# Fitting a minibinder to a helical face of a MarR-type protein

This site on an HTH marR-type domain-containing protein poses a problem of mixed chemistry. Aromatic rings and a methionine lie among glutamines and charged side chains, so a binder has to cover nonpolar surface while leaving polar groups with either a partner or access to water.

Target sequence: MLDLKNPNSQQQAMEAFFFGYQAFTAKADEMLERRGLSRVHQRIVFFIARYPNLSVKELLELLGVSKQALNMPLRQLVEMHLVNSVASQTDKRKRLLELTDDGARFEQALRREQVKLLERVFAEAGEAAVNGWLAVNLALGKSQTAD

Starting minibinder, 94 residues: SKFFPADSYRNDDQVNELIDFFKWQVQFLESDPNLSPESRRALEESKKAFRDFEKVYDGGNFKQNPEAKAANRKLLRSFNRLMQAARRDWEAAQ

Nothing here is measured: all structures and outcomes come from a model that predicts protein structure. Each candidate is made from the running best, initially the starting design, and compared with it.

## Candidate 1: W24F and Q25Y

Both substitutions fall in binder helix 1, where Trp24 rests against target Met14 and Gln25 hydrogen-bonds to target Gln11. Predicted affinity decreases.

Phe24 still meets Met14, Tyr25 lies against and hydrogen-bonds to target Gln11 and Glu15, and further contacts appear elsewhere. These gains do not explain the loss, and neither substitution can be blamed alone.

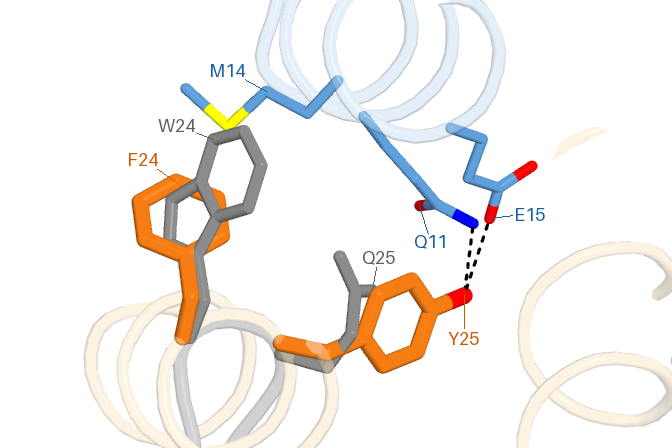
W24F and Q25Y with target Gln11, Met14 and Glu15; old side chains are gray, new ones orange and target residues blue. Only one of the repeated predictions is pictured each time, with dashes for its possible hydrogen bonds; the discussion ignores those that don't recur across predictions.

## Candidate 2: E17Y

Binder Glu17, in helix 1, touches target Tyr21 and forms a salt bridge with target Arg39. With tyrosine there, predicted affinity decreases sharply.

The model cannot place this binder reliably. Losing the charge pair while adding a bulky ring is a plausible cause.

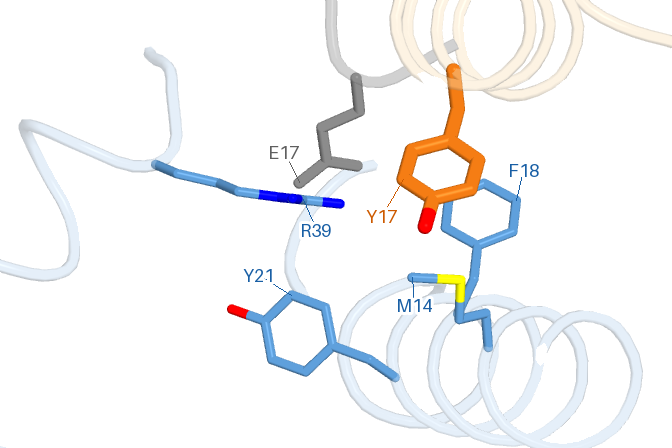
E17Y with target Met14, Phe18, Tyr21 and Arg39.

## Candidate 3: S8N

Asparagine replaces Ser8, a binder loop residue that only grazes target Gln22. The result is a large decrease in predicted affinity.

The new side chain makes equally faint contact, and binder Lys63 now leans on target Glu33. Neither observation accounts for the drop, though the loop's own shape may depend on serine.

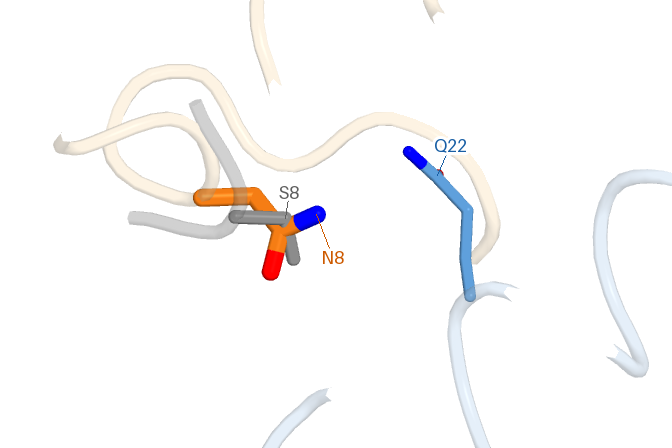
S8N beside target Gln22.

## Candidate 4: D13Y

In binder helix 1, Asp13 sits against target Arg39 and hydrogen-bonds to its backbone. Substituting tyrosine greatly decreases predicted affinity.

No dependable bound arrangement emerges. A short carboxylate is well suited to accepting a backbone hydrogen bond, and a large ring probably cannot reproduce that geometry.

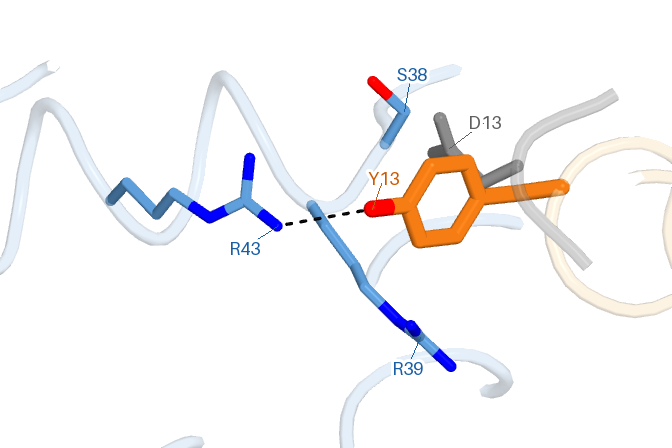
D13Y with target Ser38, Arg39 and Arg43.

## Candidate 5: S8A and D13N

Binder Ser8, at the fringe of target Gln22, becomes alanine, while Asp13, hydrogen-bonded to the backbone of target Arg39, becomes asparagine. Predicted affinity decreases steeply.

The binder's placement is again uncertain. Asparagine keeps aspartate's size, so charge may matter at position 13. However, changing Ser8 alone has already proved costly, and either substitution could be responsible.

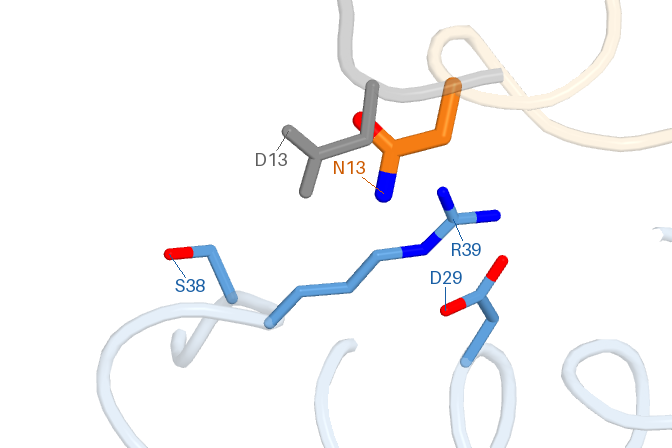
D13N with target Asp29, Ser38 and Arg39.

## Candidate 6: E17D

This substitution removes one methylene from binder Glu17, which contacts target Tyr21 and pairs with target Arg39. Predicted affinity increases, and E17D enters the running best.

Asp17 keeps the salt bridge but gives up the Tyr21 contact. The shorter acid may position its charge better, or have less flexibility to lose on binding.

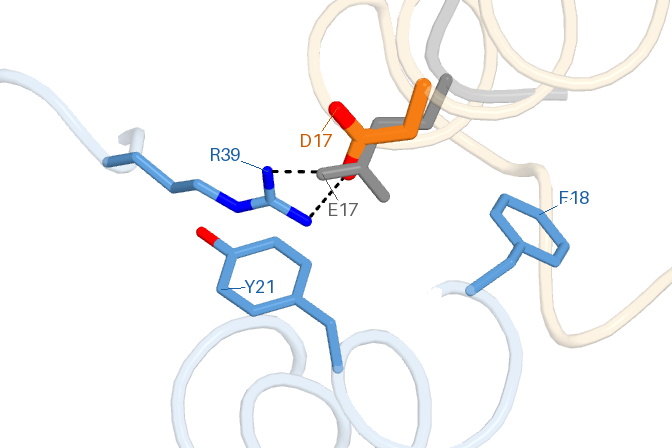
E17D with target Phe18, Tyr21 and Arg39.

## Candidate 7: D32N and W90R

Asp32 lies in a binder loop without a lasting target contact, and Trp90, in binder helix 3, rests on target Asn8. Together the substitutions increase predicted affinity, so both are carried forward.

Asn32 also lacks a steady partner. Arg90 touches target Asn8 and Gln11 and forms a salt bridge with target Glu15. That bridge is a tempting explanation, but this candidate cannot separate it from the removal of a negative charge at position 32.

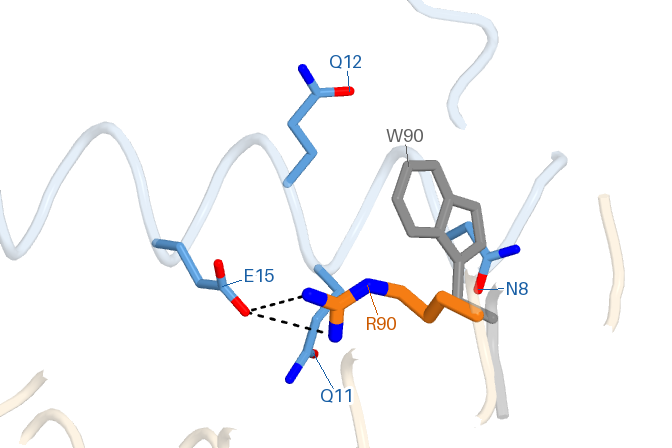
W90R with target Asn8, Gln11, Gln12 and Glu15.

## Candidate 8: F28I

Isoleucine replaces Phe28 of binder helix 1, which in the running best lies against target Gln10. Predicted affinity is essentially unchanged, and Phe28 stays.

Ile28 reaches target Pro7, Gln10, Gln11 and Met14. The wider contact brings no advantage, suggesting that either nonpolar side chain covers this patch adequately.

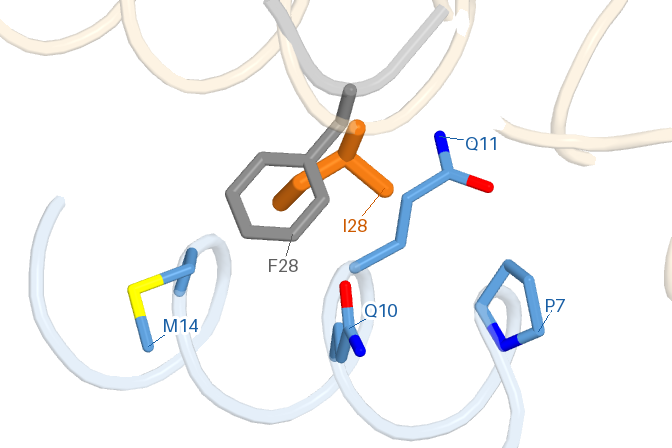
F28I with target Pro7, Gln10, Gln11 and Met14.

## Candidate 9: Q14N and D17E

One side chain in binder helix 1 shortens and another lengthens. Gln14 touches and hydrogen-bonds to target Asp29, while Asp17 pairs with target Arg39. A large decrease in predicted affinity follows.

Asn14 retains the hydrogen bond but loses the close packing, and Glu17 retains the salt bridge. Reversing E17D probably explains some of the loss, and the shorter reach at position 14 may add to it.

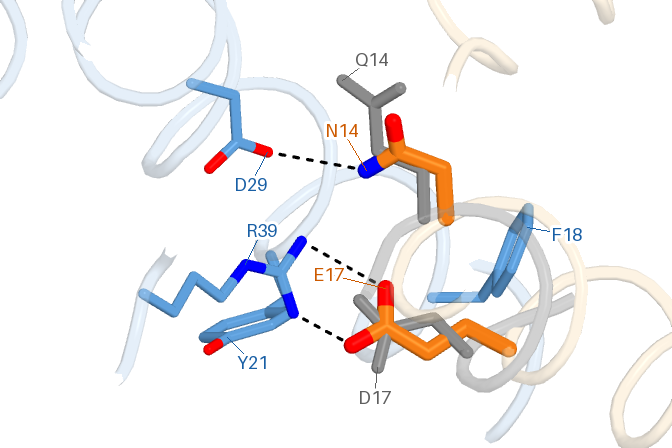
Q14N and D17E with target Phe18, Tyr21, Asp29 and Arg39.

## Candidate 10: D17N and R90F

Binder Asp17 is salt-bridged to target Arg39. Binder Arg90 is salt-bridged to target Glu15 and also touches target Asn8 and Gln11. With both replaced by neutral residues, predicted affinity decreases.

Asn17 offers Arg39 a hydrogen bond, and Phe90 still meets Asn8 and Gln11, but the bridges are gone. Weaker electrostatic attraction is a likely reason, although each position's share is unknown.

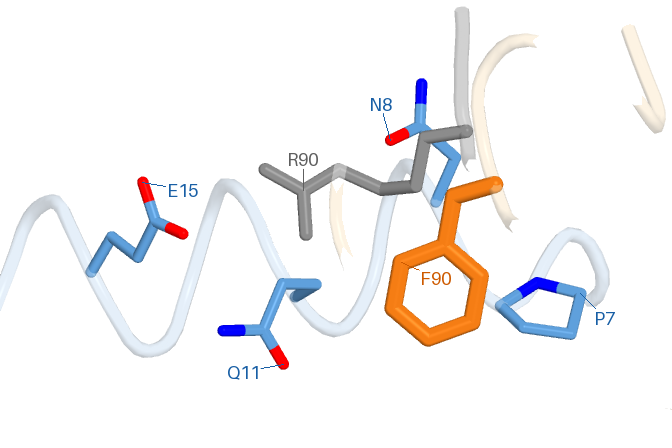
R90F with target Pro7, Asn8, Gln11 and Glu15.

## Candidate 11: N11T and W24L

Threonine replaces binder Asn11, a loop residue with no regular target partner, and leucine replaces binder Trp24, which covers target Met14. Predicted affinity increases, and the running best takes both substitutions.

Thr11 now lies against target Glu33, as does binder Lys63, while binder Arg10 loses that packing. Leu24 maintains the Met14 contact. The gain could come from a better-seated loop, a neater fit against methionine, or both.

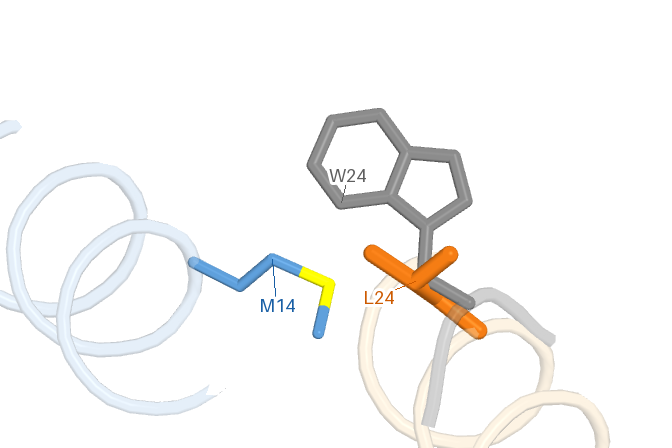
W24L beside target Met14.

## Candidate 12: N61G

Binder Asn61, in a loop and making no persistent target contact, becomes glycine. Predicted affinity holds about level, so the substitution is not kept.

Gly61 does not engage the target either, which fits a position with little role at the interface.

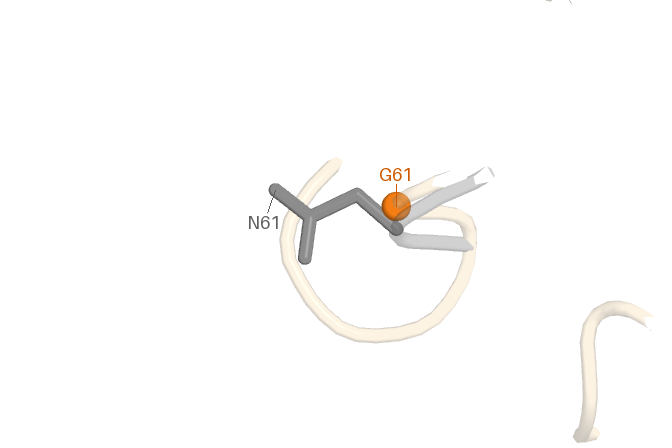
N61G, with no target residue near enough to draw.

## Candidate 13: R90W

Tryptophan returns in place of binder Arg90, which now touches target Asn8 and pairs with target Glu15. There is no appreciable change in predicted affinity, and Arg90 remains.

Trp90 keeps the Asn8 contact, while binder Arg87 forms a salt bridge with Glu15 and may compensate. This result cautions against crediting Arg90 alone for the gain in candidate 7.

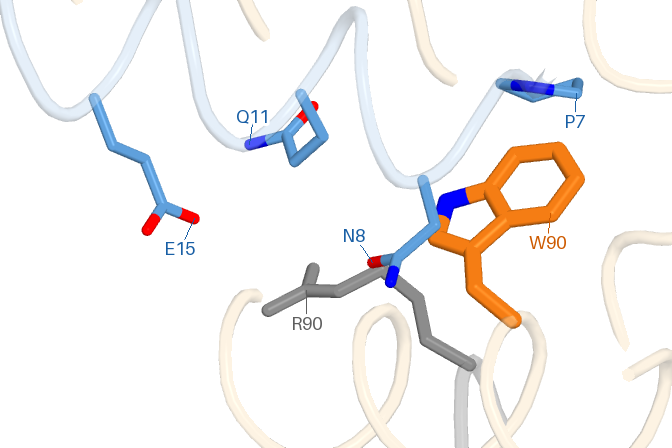
R90W with target Pro7, Asn8, Gln11 and Glu15.

## Candidate 14: F21Y

This substitution adds a hydroxyl to Phe21 of binder helix 1, whose ring lies against target Glu15 and Phe18. Predicted affinity stays about the same, leaving Phe21 in place.

The tyrosine keeps those partners and adds target Met14. Elsewhere, binder Phe4 reaches target Phe18, and binder Met83 leaves target Glu15. These shifts may simply offset one another.

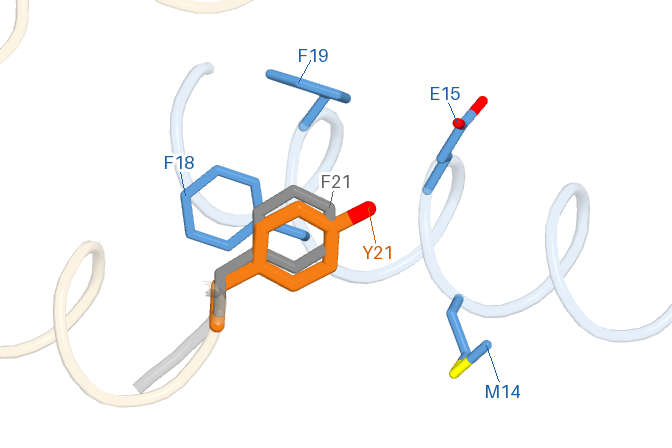
F21Y with target Met14, Glu15, Phe18 and Phe19.

## Candidate 15: D17L

Binder Asp17, the salt-bridge partner of target Arg39, becomes leucine, which is similarly branched but nonpolar. The substitution decreases predicted affinity.

Leu17 settles against target Phe18 and Tyr21, but this apparently does not repay the lost charge pair. Across all the variants at position 17, both negative charge and short length seem to count.

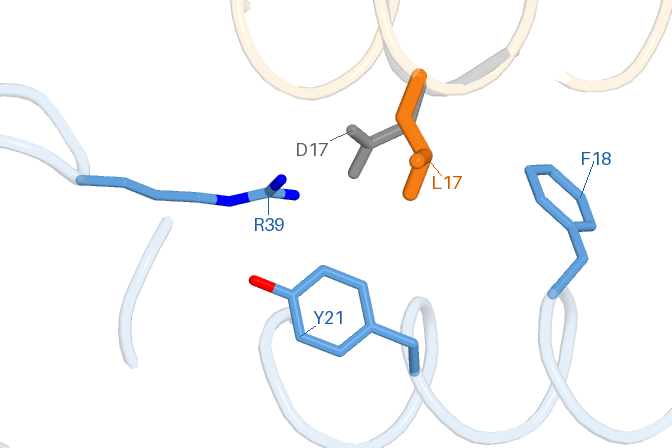
D17L with target Phe18, Tyr21 and Arg39.

## Candidate 16: L18P

Proline replaces Leu18, which sits within binder helix 1 and just brushes target Phe18. Predicted affinity decreases by a wide margin.

The model finds no trustworthy placement for the binder. Proline lacks the backbone amide hydrogen that a helix needs, so it probably distorts the segment carrying much of the interface.

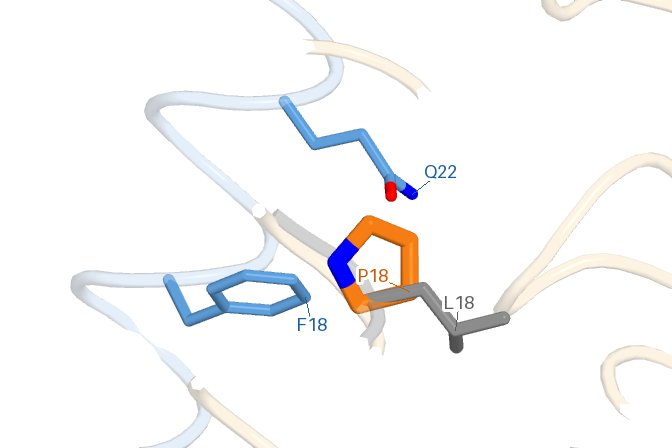
L18P with target Phe18 and Gln22.

## The final design: N11T, E17D, W24L, D32N and W90R

The overall best is candidate 11, which also inherits the substitutions of candidates 6 and 7. Its predicted affinity is far higher than that of the starting design, and its interface is modelled with confidence.

Final sequence: SKFFPADSYRTDDQVNDLIDFFKLQVQFLESNPNLSPESRRALEESKKAFRDFEKVYDGGNFKQNPEAKAANRKLLRSFNRLMQAARRDREAAQ

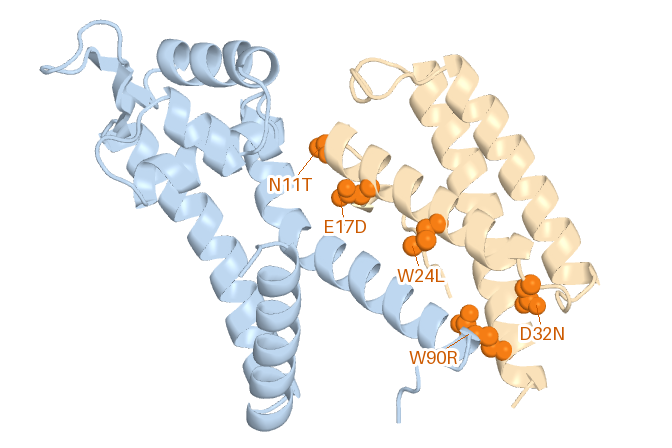
The final complex, with the target pale blue, the binder pale orange and side chains that differ from the start as orange spheres.

## What this target wants from a binder

The predictions favor short acids facing target Arg39: binder Asp13 at its backbone and Asp17 at its charged side chain. Nearby, binder Gln14 hydrogen-bonds to target Asp29, while binder Thr11 and Lys63 meet target Glu33.

Further along helix 1, the favored side chains are largely nonpolar, with some latitude. Binder position 21 takes phenylalanine or tyrosine against target Phe18, Leu24 covers target Met14, and position 28 takes phenylalanine or isoleucine. In helix 3, an arginine at either 87 or 90 can pair with target Glu15. Binder Phe3 and Phe4 on target Phe19, Tyr9 on target Gln22, Gln25 on target Gln11 and Met83 on target Glu15 complete the modelled interface, though none is tested alone.

The predictions argue against bulky or uncharged replacements at binder positions 13 and 17, changes to Ser8, and proline within helix 1. They also caution against choosing a substitution merely because it adds contacts.